Designing a minibinder against a cyclodeaminase/cyclohydrolase domain protein

The starting design is a 63-residue helical minibinder that lies against its target, a cyclodeaminase/cyclohydrolase domain-containing protein from Eubacteriales. Every structure and binding outcome here comes from computation, not measurement.

Target sequence: MGYISVLENILDSVDVTVGGGSASAFSGAMAAGLIGMVARLSLNKDYGLEDRKYIELADELDTLNVELIKGMQDDACAYMMITKAYKLPKSTDEEKAIRREAIESAGVGGALAPLNNANLCKRVYEIGKILEGKSNTNAASDLNIGINLAKVGVDGCVQNIEANLPLIKNESILEKFKNDINNIELKMEEI

Starting design: MTLEEIRELFAEAAERYYKYKKKVEEAGKNASPVDKVLYAMALQIYNLRKIILEDYEEEEAEQ

A model of the two together, with the target as the first chain:
């Protein structure tokens, strides 16, 4: 019920609380599963890495999968906090000030959730690239699909971070997010 | 951020949303998982930009 229900809600545009940030994290979770399968299919043969290394990478991918599934829910909750903040009363100057603070706080949370998910997707992608040319050749197409899904997950999470930046007025916080995005993008280019 | 800047961000989000919406609807049940993810992200960004824009426009109308 969990994964399929969340996926159905993402693909049914009626439920905006399970939106594109959750879909991007799910893309990374699917990638972790596929790349983990490829790592395990490489055991007991000579594809260029020790069996111990394939097991270590596959176990890490299992952890990343679990963390990305949690990341789907964290993103949905963060988005809901944004919508709640915008619904706060704004009739008095005091109400406007409280609302503005709530909107900025929710915007920060809305950027932090996909930032965490982007870093998880990045690690999945990195593991996929480690296995490139060093894994079961009969599963090469599955590896390529996994690498592409991880990349889509990174790109989607980064876009979600960027989409929340207009809610944030604190320049120090904005600069940190912009640096985090730049660092993720630079790392993706290096890998 | 100015109202004109947020209008521009909304227009970009709307264009991207309608592009992927069309692609997914034309593909129907054959839509790829990647395209569905891109559609979902575009919709979320569109909705967020709409909320931000409506708030900016309401604030300017009060002045």
């Amino acid at each position: 019920m969990g994964y399929i229900s969340v996926l159905e809600n993402i693909l049914d545009s009626v439920d905006v609380t399970v939106g594109g940030g959750s879909a991007s994290a799910f893309s990374g979770a699917m990638a972790a599963g596929l790349i983990g399968m490829v790592a395990r299919l490489s055991l007991n043969k000579d594809y260029g890495l020790e069996d111990r290394k394939y097991i270590e990478l596959a176990d890490e991918l299992d952890t990343l999968n679990v963390e990305l599934i949690k990341g789907m829910q964290d993103d949905a909750c963060a988005y809901m906090m944004i919508t709640k903040a915008y619904k706060l009363p704004k009739s008095t100057d005091e109400e406007k000030a409280i609302r503005r603070e709530a909107i900025e706080s929710a915007g920060v949370g809305g950027a932090l959730a996909p930032l965490n998910n982007a870093n998880l997707c990045k690690r999945v992608y990195e593991i996929g690239k480690i296995l490139e040319g060093k894994s079961n050749t009969n599963a090469a197409s599955d590896l390529n699909i996994g690498i592409n899904l991880a990349k889509v997950g990174v790109d989607g999470c980064v876009q979600n971070i960027e989409a929340n930046l207009p809610l944030i007025k604190n320049e120090s916080i904005l600069e940190k997010f912009k640096n985090d995005i730049n660092n993720i993008e630079l790392k993706m280019e290096e890998i | 951020m100015t109202l004109e800047e947020i209008r521009e961000l909304f227009a970009e989000a709307a264009e991207r949303y309608y592009k992927y919406k069309k692609k997914v609807e034309e593909a129907g049940k054959n839509a790829s998982p990647v395209d569905k993810v891109l559609y979902a992200m575009a919709l979320q960004i569109y909705n967020l930009r709409k909320i931000i824009l409506e708030d900016y426009e309401e604030e300017e109308a009060e002045q």

The binder's second helix makes most of the contacts. Its Val37 rests on target Ala23, its Gln44 hydrogen-bonds to the backbone of target Gly20 and Gly21, and its Asp55 and Glu58 form salt bridges with target Lys90. Each candidate is compared with the baseline, the best design so far.

1. Variant L38K behaves as a much improved binder in the prediction. Binder Leu38 has no consistent contact, and lysine only grazes target Val152, while binder Val37 gains contact with target Ser27. Lysine may suit a partly exposed position, but these small shifts hardly explain so large a gain. L38K enters the baseline.

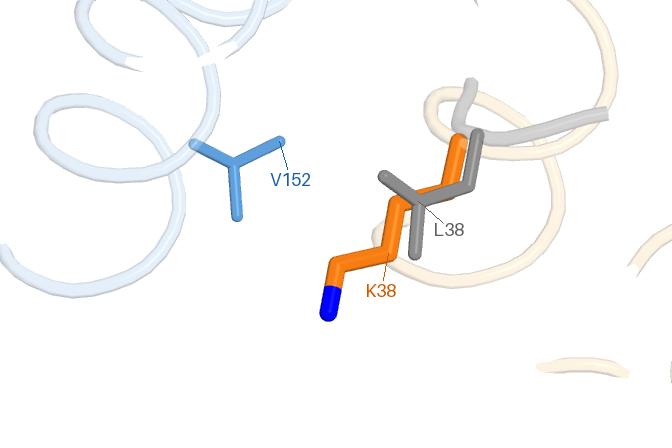
L38K near target Val152, with the old side chain gray, the new one orange and target residues blue. Each close-up shows one of several predicted models, with close polar atoms joined by dashes; a bond that most other predictions lack is treated as absent in the text.

2. By the model's reckoning, Q44N+I45A is a far weaker binder than the baseline. The shorter Asn44 hydrogen-bonds to target Asn160 but gives up glutamine's bonds to the Gly20 and Gly21 backbone. Ala45 loses isoleucine's packing against target Gln159 and Ala163. Either shortening could be responsible, and neither is kept.

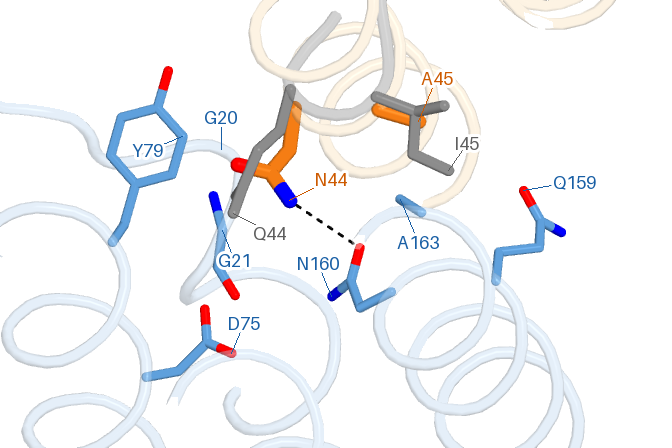
Q44N+I45A with target Gly20, Gly21, Gln159, Asn160 and Ala163.

3. Due to V37E, the predicted interaction is undermined. Valine sits against target Leu7, Ser27 and Val152. Glutamate gains Ala23 and a hydrogen bond to the target's Ser24 backbone but loses Leu7. One bond probably cannot repay burying a charge in this largely nonpolar patch, and valine stays.

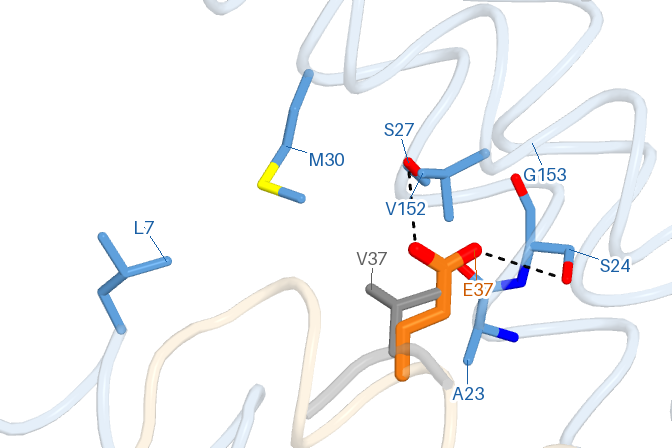
V37E among target Leu7, Ala23, Ser24, Ser27 and Val152.

4. For D55E+E58P, the computed verdict is a large loss. Glu55 keeps aspartate's packing on target Tyr86 and its salt bridges to Lys90 and Arg99. Pro58 loses its predecessor's bridge to Lys90, though binder Glu57 picks one up. Proline may disturb the helix, but the pair cannot be separated, and both are dropped.

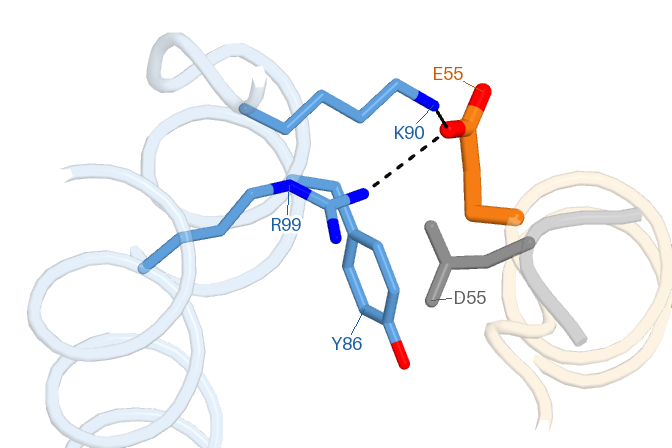
D55E with target Tyr86, Lys90 and Arg99.

5. When you put M1A into the binder, predicted affinity falls. Methionine reaches from the binder's N-terminus to target Pro166, whereas alanine makes no lasting contact. Binder Leu48 also loses target Tyr79. The long nonpolar side chain seems useful even at the chain's end, and it stays.

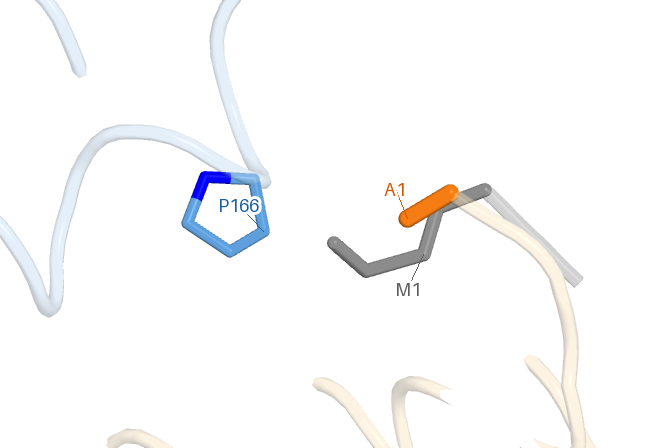
M1A beside target Pro166.

6. Variant M41F is modelled as a compromised binder. Both side chains lie against target Gly156, so the contacts offer no clear explanation. A rigid ring may fit poorly beside the target's polar Ser24, Gln159 and Asn160. The baseline is unchanged.

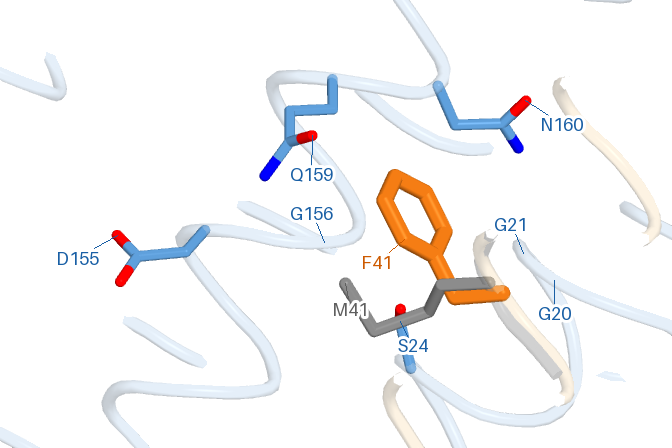
M41F with target Ser24, Gly156, Gln159 and Asn160.

7. The model rates N47F a far weaker binder than the baseline. Asparagine brushes target Val16 and Tyr79, while phenylalanine brushes only Tyr79, and binder Asp55 loses its bridge to target Lys90. The ring gains no packing and may shift the helix, so Asn47 remains.

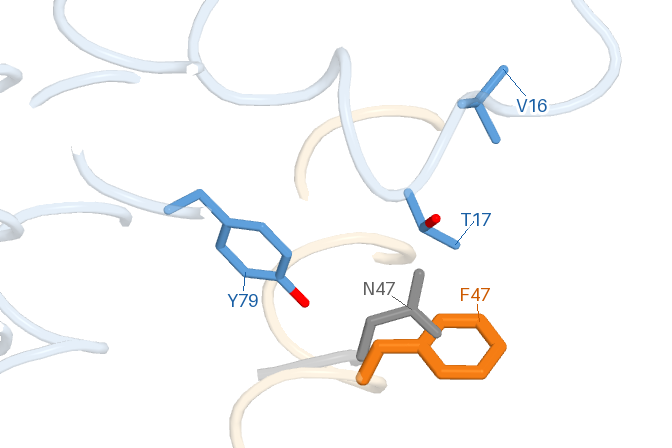
N47F near target Val16 and Tyr79.

8. With P33I+R49H, the predicted interaction is reinforced. Proline contacts target Ile4, whereas isoleucine spreads across Glu8, Leu11 and Met30. Arg49 only skims target Glu162 and Ala163, but histidine packs against Ala163 and hydrogen-bonds to its backbone. Either improvement in fit could account for the gain, and both mutations join the baseline.

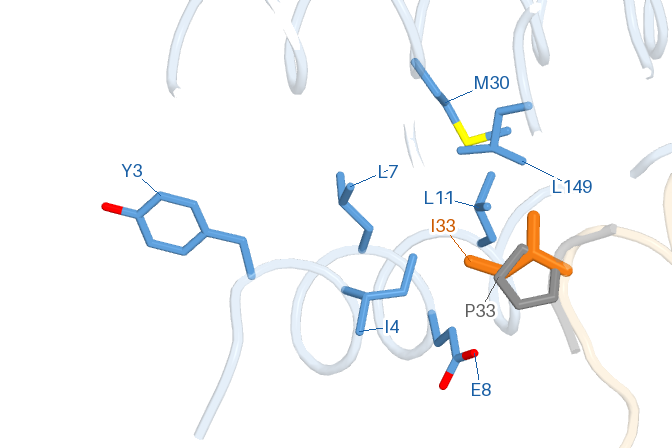
P33I with target Ile4, Glu8, Leu11 and Met30.

9. For I52L, the computed verdict is neutral. Leucine keeps isoleucine's contact with target Leu167 and adds Pro166. This nonpolar patch appears to accept either shape, and the baseline retains Ile52.

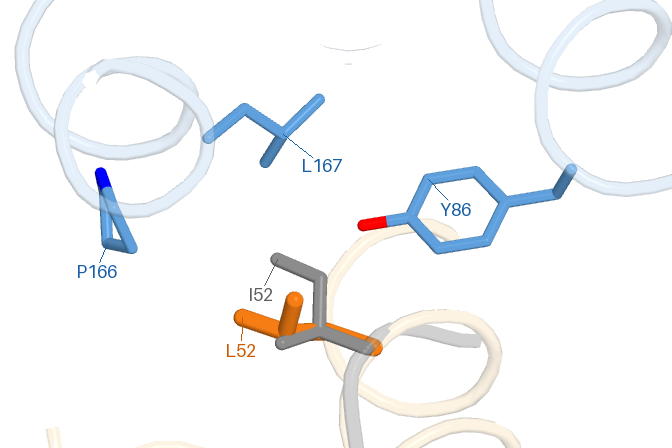
I52L against target Pro166 and Leu167.

10. When you put I51L into the binder, predicted affinity holds. Both isomers rest on target Tyr86, presumably covering its ring about equally well. Elsewhere, binder Leu48 gains target Tyr79 and binder Val37 loses target Val152. Isoleucine stays.

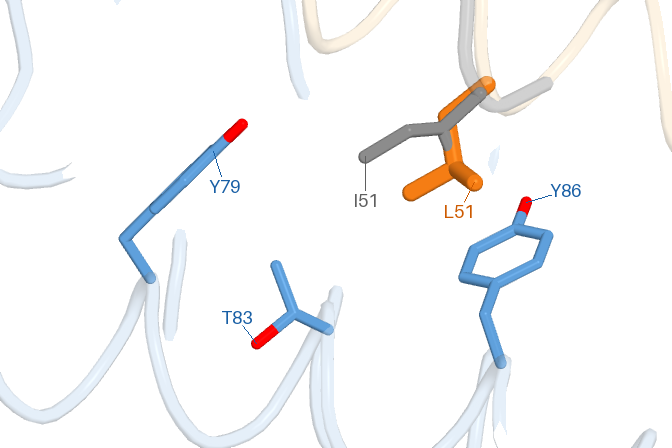
I51L with target Tyr79, Thr83 and Tyr86.

11. Variant E58K behaves as a compromised binder in the model. A salt bridge with target Lys90 gives way to two positive charges close together, and binder His49 loses its hydrogen bond to target Ala163. Repulsion is the likely cause, and Glu58 is kept.

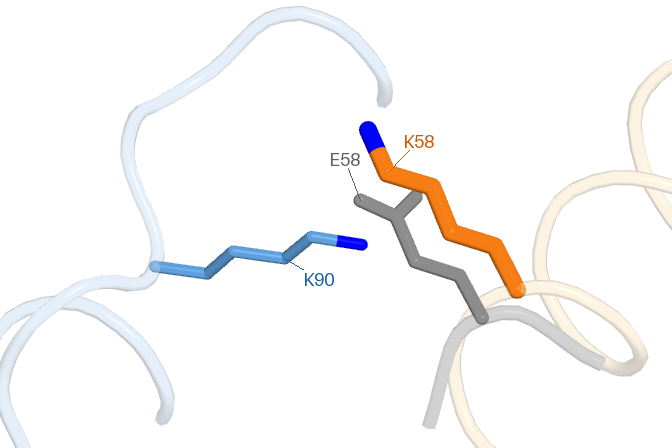
E58K beside target Lys90.

12. By the model's reckoning, I51Y is a weaker binder than the baseline. Tyrosine keeps the contact with target Tyr86 and adds Thr83, but binder Asp55 loses its bridge to target Lys90. Since leucine is tolerated here, the bulkier ring may be displacing the neighbouring charge pair. It is not adopted.

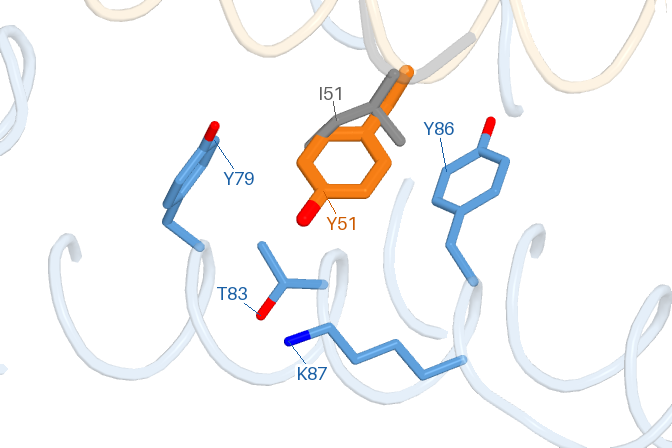
I51Y with target Thr83, Tyr86 and Lys87.

13. Due to M41N, the predicted interaction is reinforced. Methionine lies against target Gly20 and Gly156, whereas asparagine hydrogen-bonds to Ser24, Gln159 and Asn160. Binder Gln44 trades its contacts with target Gly19 and Gly20 for a bond to Asp75. A small amide apparently satisfies polar groups that neither methionine nor phenylalanine serves. M41N enters the baseline.

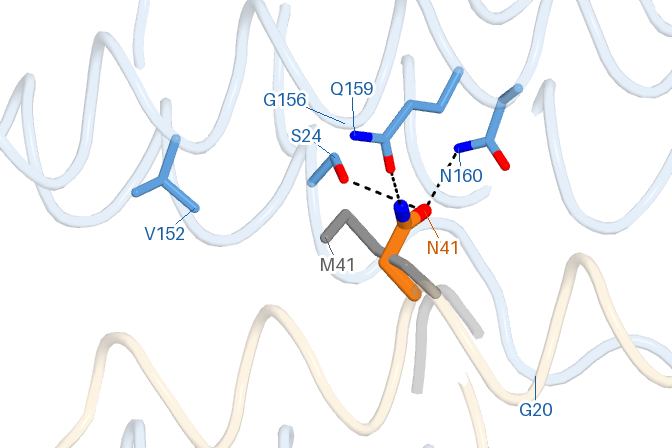
M41N among target Ser24, Gln159 and Asn160.

14. For V37R+K38L, the computed verdict is a large loss. Arg37 reaches target Met30 but abandons valine's seat among Leu7, Ala23, Ser27 and Val152. Leu38 contacts target Val152 just as lysine does. Earlier candidates disfavor both a charge at 37 and leucine at 38, so each may contribute. Both are discarded.

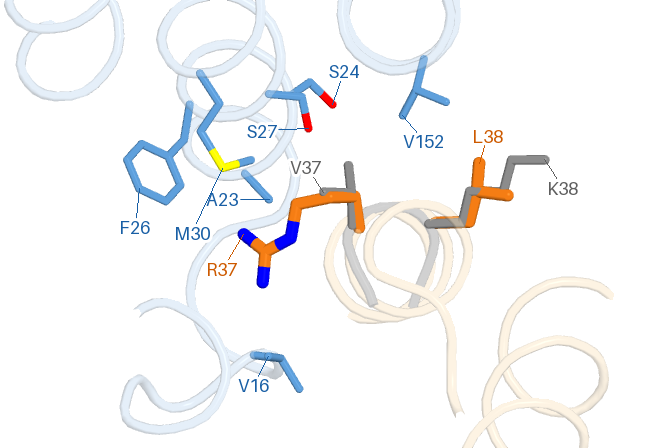
V37R+K38L with target Ala23, Ser27, Met30 and Val152.

15. When you put I51L into the current baseline, predicted affinity again holds. Leucine keeps target Tyr86 and exchanges Val16 for Thr83. Binder Lys36 gains a salt bridge to target Asp12, while binder Ala40 loses target Leu11. The changes seem to balance, and Ile51 remains.

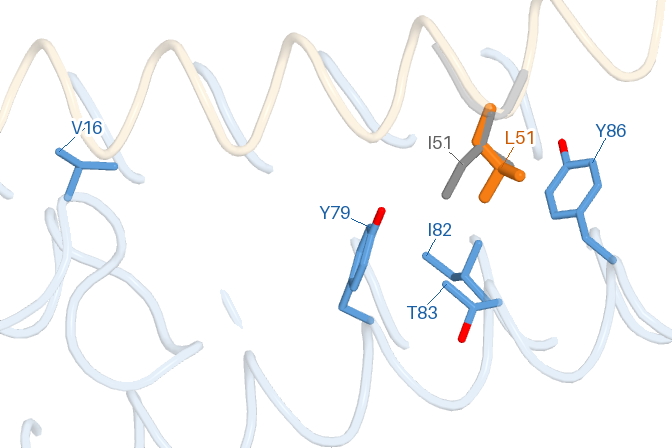
I51L with target Val16, Thr83 and Tyr86.

The best design is candidate 13, carrying P33I+L38K+M41N+R49H. It is predicted to bind far better than the starting design, with a confidently modelled interface.

Final design: MTLEEIRELFAEAAERYYKYKKKVEEAGKNASIVDKVKYANALQIYNLHKIILEDYEEEEAEQ

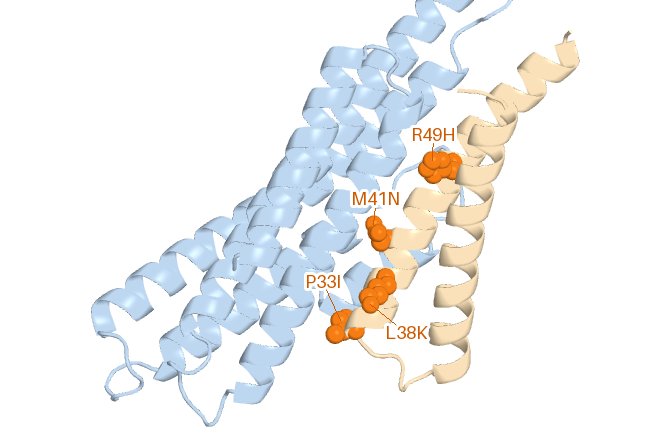
The final complex, with the target pale blue, the binder pale orange and side chains that differ from the start as orange spheres.

The predictions favor a helix that matches each stretch of this target's surface. At one end, binder Val37 fills the patch around target Leu7 and Val152, with lysine preferred to leucine at 38. In the middle, a small amide at 41 bonds to target Ser24, Gln159 and Asn160. Gln44 and Ile45 are best kept at full length, and Ile33 and His49 are favored together, though each pair is tested only jointly.

Farther along, isoleucine or leucine at binder positions 51 and 52 covers target Tyr86 and Leu167. Acidic side chains at 55 and 58 meet target Lys90, with Asp55 also reaching Arg99, and binder Met1 covers target Pro166. The predictions disfavor a charge at 37, aromatic rings at 41, 47 and 51, alanine at 1, lysine at 58 and, less certainly, proline there.